Researcher: The target is a nucleotidyltransferase domain-containing protein from the PVC group, possibly just one domain of it: MSPRKRQNLLLEIKDRLDSVYGHRMKGLILYGSEARGNSRRDSDIDLLVLLDGKINYGRDLLRNISALYPISRRLGRRISAKPASDKEYSEVQCPLYQRIHQEGIRI

The starting design is an 80-residue minibinder: MSERRKRLIHLLEEIKAAAKKIAEESKDDDKLEIAIFFLEEVIDAADMFDPKEFRKFFQILFKRAKDYKEIRDLIEEYLQ

Structure prediction before any mutation:
């Protein structure tokens, strides 16, 4: 996917999530193969959705998948949008968050 | 791979097979596709959650899939 198409897509996704979460929305980070520039045509788009306050992982994940489903269907690619506490992302060292800190692109 | 993750992958495969049959007979499968992707995402993250937290994800999935008897039955068998 071209850099311009990727930027437009990510802005569309961010706008949708901003609408869903309002001021709880603290950030959106692209990671994985798309961020590294080595994605395949059918690769998932990996996103970390940074939210204020404590998250309910299951409900917030389902909310993300449901909200982004029309975009994913139009694109023909799955959008993996993991919810995360903004505070925990900045303070907790786990393998996933460390990888995202290293390679992630904040939108 | 943990024994729990292996069991969950098997369950996912059974649910996908059931979903394929439903899609052949019905046109409204958005709810089911979302539920399957949710399940794939939580299985991928299974080692991050203790079993009690992980069971709550299946309760969410069950509510989403309650109208699909074969899938509901598979989830109920797992939750026992």

Where do they meet?

Modeller: The target offers a largely nonpolar helical face, with Tyr57, Gly58, Leu61, Leu62, Ile65 and Tyr69, bordered by Arg73, Arg78 and a strand running from Ile79 to Lys82. The binder's second helix lies across it, helped by a loop and the third helix. All structures and binding changes here are computed, and none is confirmed by measurement.

Researcher: The first trial changes the binder's second helix: glutamate 33 to aspartate, isoleucine 34 to leucine, phenylalanine 37 to glutamate and phenylalanine 38 to glutamine. What happens?

Modeller: The calculation strongly disfavors it and finds no reliable pose. Originally, binder Glu33 hydrogen-bonds to target Tyr69, while Ile34 and both phenylalanines gather around target Ile65. Making those rings polar probably strips away nonpolar cover, though the swaps can't be separated.

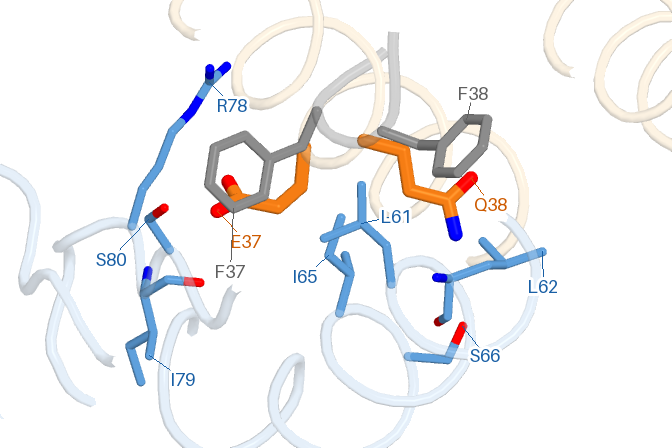
Phenylalanine 37 to glutamate and phenylalanine 38 to glutamine, overlaid on the earlier pose near target Leu61, Ile65 and Arg78, with old side chains gray, new ones orange and target residues blue. Throughout, dashed lines are the polar contacts of just the one model drawn; the text counts only contacts that most of the models share.

Researcher: What about phenylalanine 37 to glutamine with phenylalanine 57 to histidine, in the third helix?

Modeller: That is a poorer predicted binder. Binder Gln37 stays against target Ile65 and Arg78 and hydrogen-bonds to the Ile79 backbone. But where binder Phe57 rested on target Tyr57 and Gly58, histidine only grazes Gly58. The hydrogen bonds to target Tyr69 also disappear.

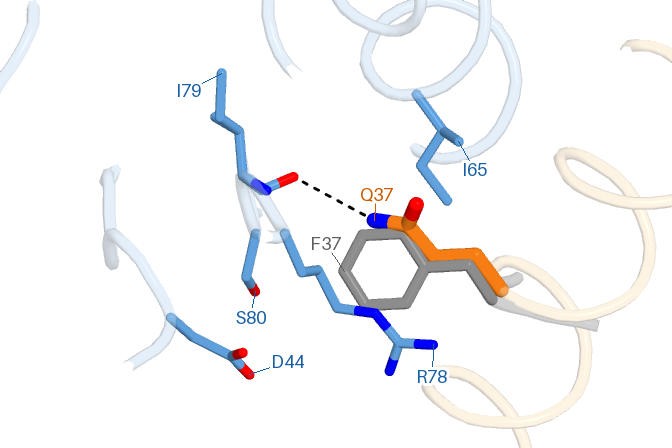
Phenylalanine 37 to glutamine, with target Ile65, Arg78, Ile79 and Ser80.

Researcher: And phenylalanine 38 to tyrosine with glutamate 41 to tryptophan?

Modeller: It is computed to be very unfavorable, with no dependable placement. Binder Phe38 sits among target Gly58, Leu61, Leu62 and Ile65, where a hydroxyl may lack a partner. Tryptophan also can't reproduce binder Glu41's salt bridge to target Lys82.

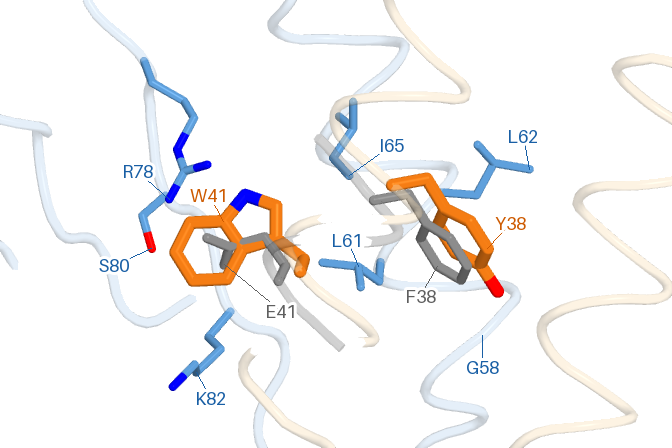
Glutamate 41 to tryptophan and phenylalanine 38 to tyrosine, near target Leu61, Ile65, Ser80 and Lys82.

Researcher: Take isoleucine 34 to valine, phenylalanine 37 to valine, phenylalanine 38 to histidine and glutamate 41 to lysine.

Modeller: This is a far poorer predicted binder, again without a trustworthy pose. The side chains around target Ile65 all shrink, and lysine puts positive charge where glutamate paired with target Lys82. Either could contribute.

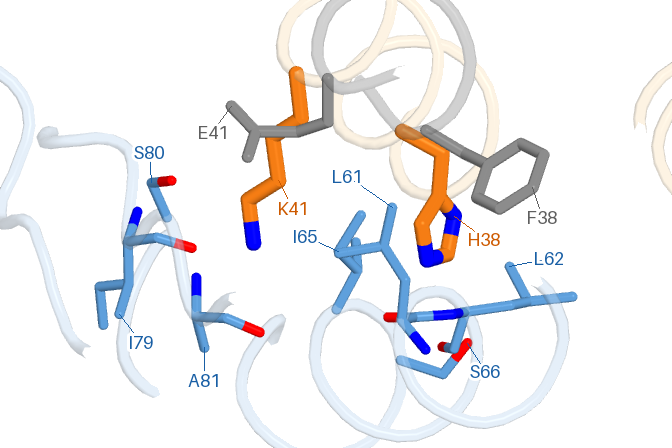
Glutamate 41 to lysine and phenylalanine 38 to histidine, overlaid on the earlier pose near target Leu61, Ile65 and Ser80.

Researcher: How about aspartate 30 to isoleucine, glutamate 40 to tryptophan, isoleucine 60 to tryptophan and arginine 64 to glutamine?

Modeller: The set is heavily disfavored by the calculation. Binder Ile30 and Trp40 still touch target Arg73 and Arg78, respectively, but the salt bridges are gone. In the third helix, Trp60 meets target Leu62 instead of Gly58 and Arg59, Gln64 loses a faint touch on target Ser66, and binder Phe57 lifts away.

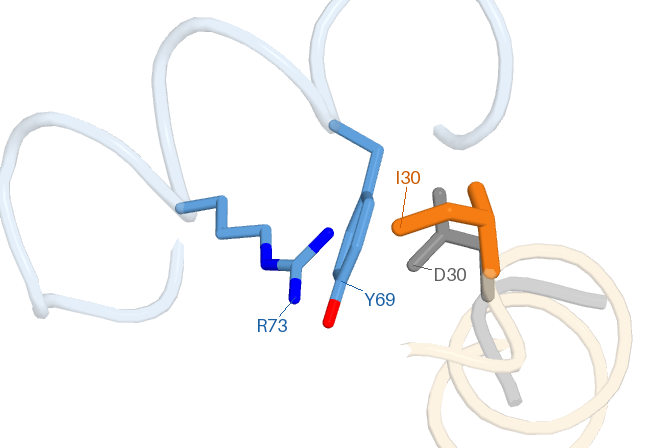
Aspartate 30 to isoleucine, with target Tyr69 and Arg73.

Researcher: What does lysine 56 to asparagine do, in the third helix?

Modeller: It is predicted to bind more tightly and becomes the working design. The lysine had no lasting contact, whereas the binder's new Asn56 hydrogen-bonds to the target's own Asn56. A short neutral amide may suit a spot near target Arg59 better than a positive charge. The gain comes despite binder Glu33 losing its hydrogen bond to target Tyr69.

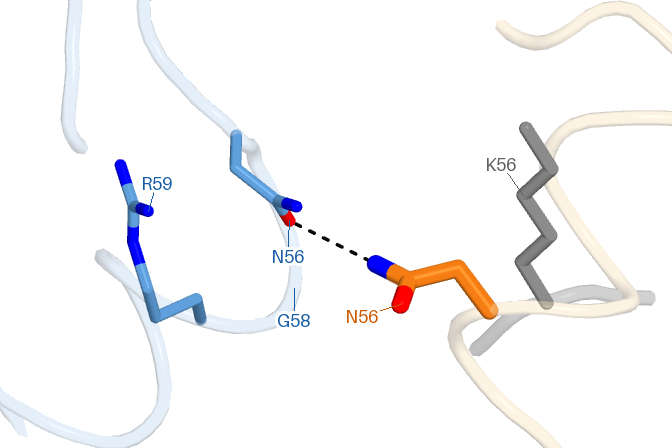
Lysine 56 to asparagine, with target Asn56, Gly58 and Arg59.

Researcher: From there, phenylalanine 38 to aspartate and isoleucine 60 to lysine?

Modeller: That is predicted to bind much more weakly, in a different pose. Of the ring's former neighbors, binder Asp38 keeps only target Ile65, and binder position 60 moves from target Gly58 to Ser66. Charges are probably costly to bury against this nonpolar face.

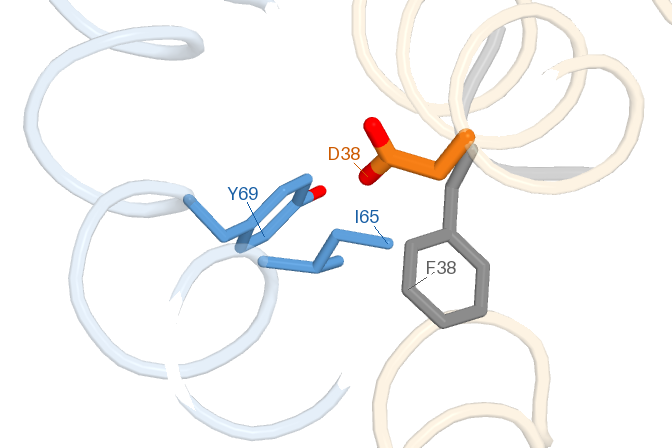
Phenylalanine 38 to aspartate, with the old binder overlaid on the new pose beside target Ile65 and Tyr69.

Researcher: And isoleucine 60 to phenylalanine alone?

Modeller: The calculation disfavors it by a wide margin. Isoleucine lay against target Gly58, while the ring meets Leu62. Binder Ile34 loses target Ile65, and the bond between the asparagines breaks. Glycine allows a close approach, so a bulkier residue may unseat the helices.

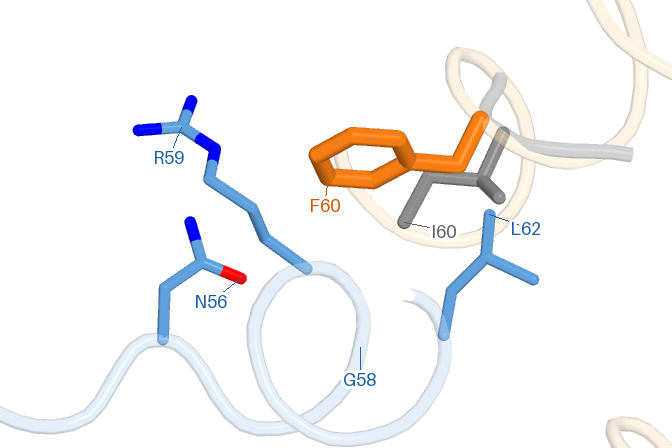
Isoleucine 60 to phenylalanine, with target Gly58, Arg59 and Leu62.

Researcher: What about phenylalanine 49 to valine, in the loop, with phenylalanine 57 to leucine?

Modeller: The pair is computed to be highly unfavorable. Binder Val49 still reaches target Tyr57, but Leu57 loses that ring and merely brushes target Gly58. The asparagine hydrogen bond goes too. As with histidine, a smaller residue at 57 seems to cover this surface poorly.

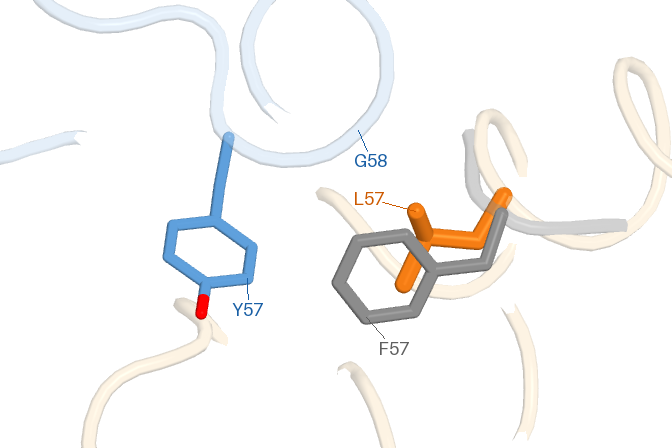
Phenylalanine 57 to leucine, with target Tyr57 and Gly58.

Researcher: Now glutamate 33 to lysine, isoleucine 34 to valine, glutamate 40 to alanine and phenylalanine 57 to methionine.

Modeller: It is a much poorer predicted binder. Binder Lys33 still leans on target Tyr69, but Val34 no longer reaches target Ile65, Ala40 can't pair with target Arg78, and Met57 keeps target Gly58 without Tyr57. The losses are too widespread to blame one swap.

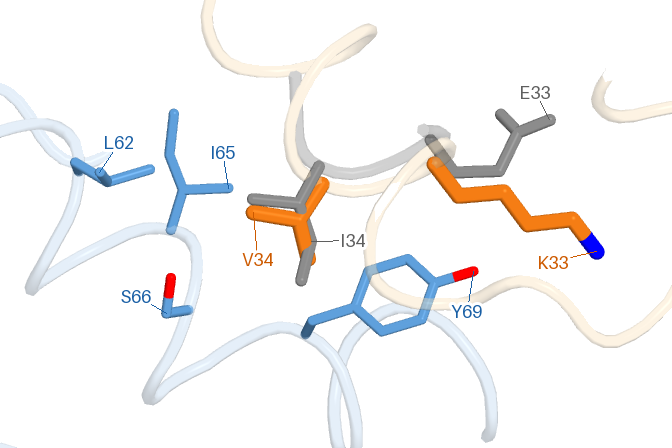
Isoleucine 34 to valine and glutamate 33 to lysine, with target Ile65 and Tyr69.

Researcher: What of aspartate 30 to leucine, phenylalanine 37 to glutamate, phenylalanine 38 to leucine and glutamate 41 to aspartate?

Modeller: The calculation strongly disfavors them together. Binder Asp41 keeps the glutamate's contacts, and Glu37 gains a salt bridge to target Arg78. However, Leu30 gives up the bridge to target Arg73, and Leu38 loses target Gly58 and Leu62. A new charge pair apparently can't offset the losses.

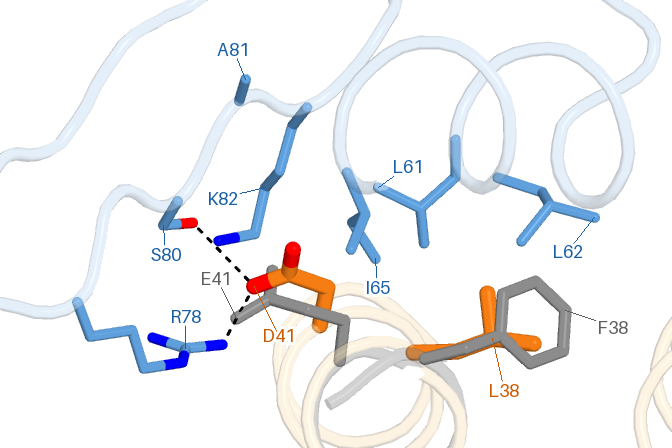
Glutamate 41 to aspartate and phenylalanine 38 to leucine, near target Leu61, Ile65, Arg78 and Lys82.

Researcher: And isoleucine 34 to tyrosine with glutamate 41 to arginine?

Modeller: Predicted binding is far weaker, and the pose shifts. Binder Tyr34 keeps target Tyr69 but not Ile65. Arg41 forfeits the salt bridges to target Arg78 and Lys82, which may now repel it, and binder Phe38 slips off target Gly58 and Leu61.

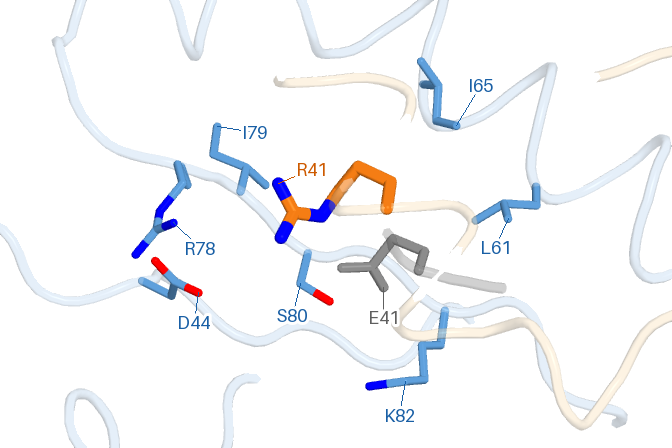
Glutamate 41 to arginine, with target Ile65, Arg78, Ser80 and Lys82.

Researcher: Consider aspartate 30 to threonine, phenylalanine 38 to isoleucine, aspartate 44 to glutamate and asparagine 56 to glutamine.

Modeller: That is computed to be very unfavorable. The longer binder Glu44 gains a salt bridge to target Lys82, and Gln56 preserves the bond to target Asn56. But Thr30 only skims target Tyr69 and Arg73, and Ile38 loses target Gly58 and Leu61. Isoleucine, like leucine, seems unable to span that patch.

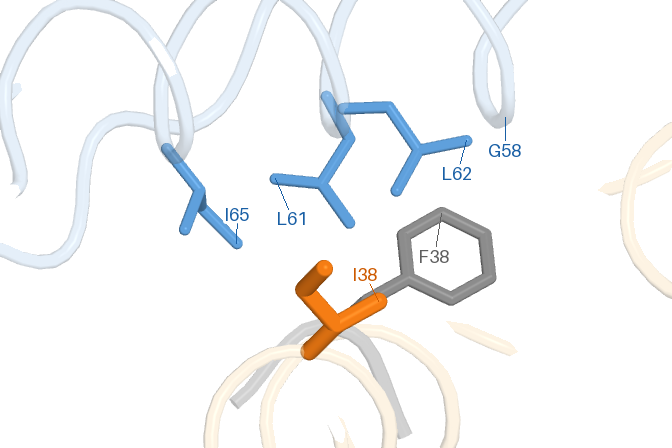
Phenylalanine 38 to isoleucine, with target Gly58, Leu61, Leu62 and Ile65.

Researcher: What does glutamate 41 to tryptophan do by itself?

Modeller: It is predicted to bind more weakly. The ring still lies against target Leu61 and Ser80, but the hydrogen bond to Ser80 and the salt bridges to Arg78 and Lys82 vanish. Bulk seems a poor substitute for polar pairing here.

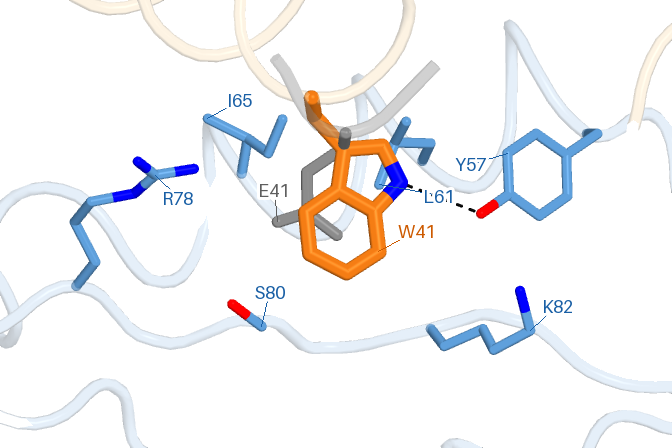
Glutamate 41 to tryptophan, with target Leu61, Arg78, Ser80 and Lys82.

Researcher: How about phenylalanine 37 to glutamine with glutamate 53 to glutamine, in the third helix?

Modeller: This is a better predicted binder, and both swaps enter the working design. Binder Gln37 keeps the ring's contacts with target Ile65 and Arg78 and adds a hydrogen bond to the Ile79 backbone, a natural role for an amide beside a strand. Binder Glu41 loses its bridge to Arg78. Position 53 has no stable contact either way, but may still contribute. The result suggests His57 was the liability when Gln37 appeared earlier.

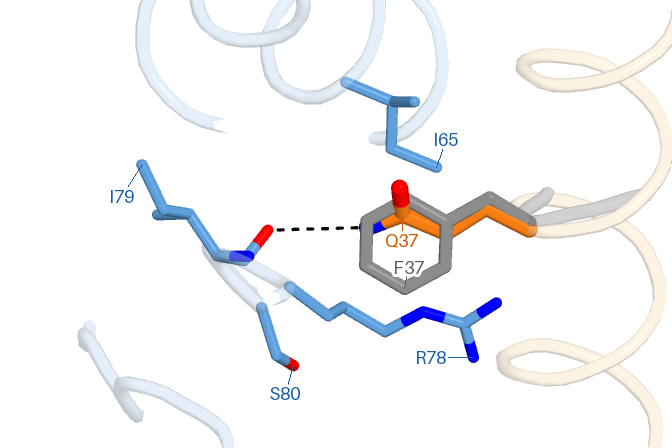
Phenylalanine 37 to glutamine, with target Ile65, Arg78, Ile79 and Ser80.

Researcher: And methionine 48 to glutamine, in the second helix?

Modeller: Predicted binding is essentially unchanged. Neither side chain settles against the target, which may explain the indifference. Met48 stays.

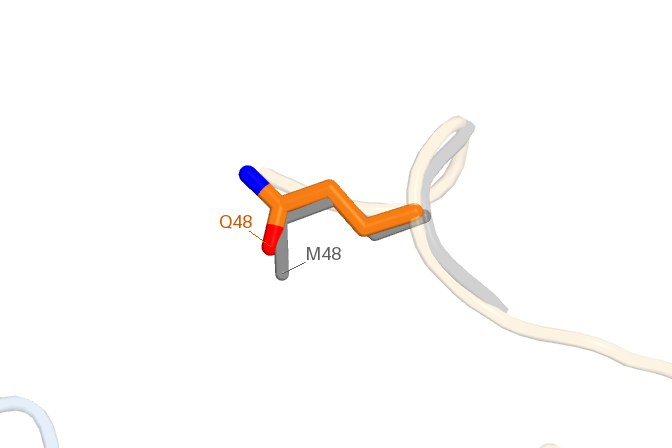
Methionine 48 to glutamine, with no target residue near enough to draw.

Researcher: What about aspartate 28 to glutamate, in a loop?

Modeller: The calculation is about neutral, so Asp28 stays. It forms a salt bridge with target Arg73, which glutamate hardly reaches. That peripheral pairing appears to matter little.

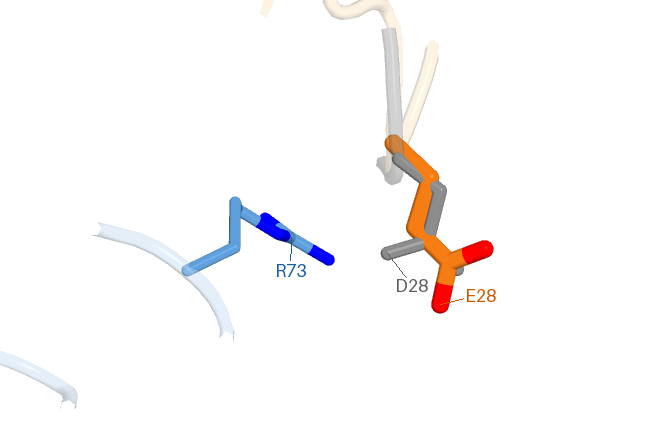
Aspartate 28 to glutamate, with target Arg73.

Researcher: Take serine 26 to asparagine, aspartate 30 to valine, aspartate 50 to asparagine and alanine 65 to leucine.

Modeller: The set is favored by the calculation and joins the working design. Binder Val30 stays against target Tyr69 but drops the salt bridge to Arg73, and binder Glu41 loses its bridge to target Lys82. Loop positions 26 and 50 and third-helix position 65 make no sustained target contact before or after. The contacts don't explain this gain.

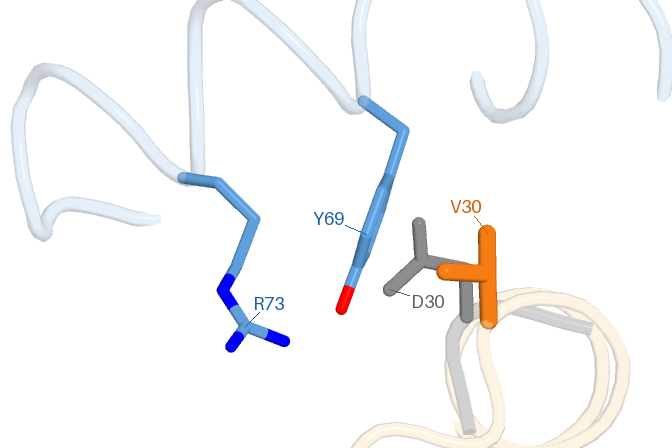
Aspartate 30 to valine, with target Tyr69 and Arg73.

Researcher: And glutamate 33 to threonine?

Modeller: It is computed to bind about equally well, so Glu33 remains. Threonine still touches target Tyr69, without the glutamate's hydrogen bond to it or salt bridge to Arg73. Those polar links seem dispensable.

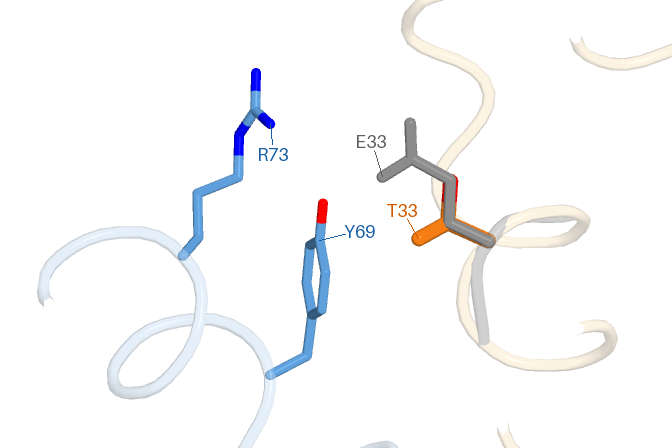
Glutamate 33 to threonine, with target Tyr69 and Arg73.

Researcher: Which design comes out best overall?

Modeller: The one carrying Asn26, Val30, Gln37, Asn50, Gln53, Asn56 and Leu65. It is predicted to bind far more tightly than the start, with a confidently modelled interface: MSERRKRLIHLLEEIKAAAKKIAEENKDDVKLEIAIQFLEEVIDAADMFNPKQFRNFFQILFKRLKDYKEIRDLIEEYLQ

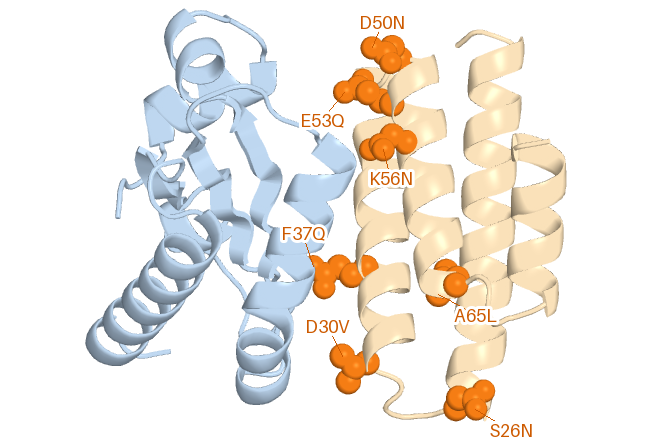
The final complex, with the target pale blue, the binder pale orange and side chains that differ from the start as orange spheres.

Researcher: So what does this target want from a binder?

Modeller: The predictions favor a closely fitted nonpolar center: binder Phe38 over target Gly58, Leu61, Leu62 and Ile65, Ile34 against target Ile65 and Tyr69, Phe49 and Phe57 at target Tyr57, and Ile60 at target Gly58. Every variant replacing one of these fares worse, though only position 60 is changed alone.

Around that center, they favor polar partners: binder Gln37 for the target's Ile79 backbone, Glu41 for Ser80 and Glu40 for Arg78. Asparagine is preferred to lysine at binder position 56, although its hydrogen bond isn't among the final contacts. Binder positions 28 and 33, near target Arg73, look more forgiving.

They argue against smaller or polar residues at binder positions 38 and 57, aromatic bulk at 60, and tryptophan or probably positive charge at 41. They also give little reason to trade the center's fit for an extra salt bridge.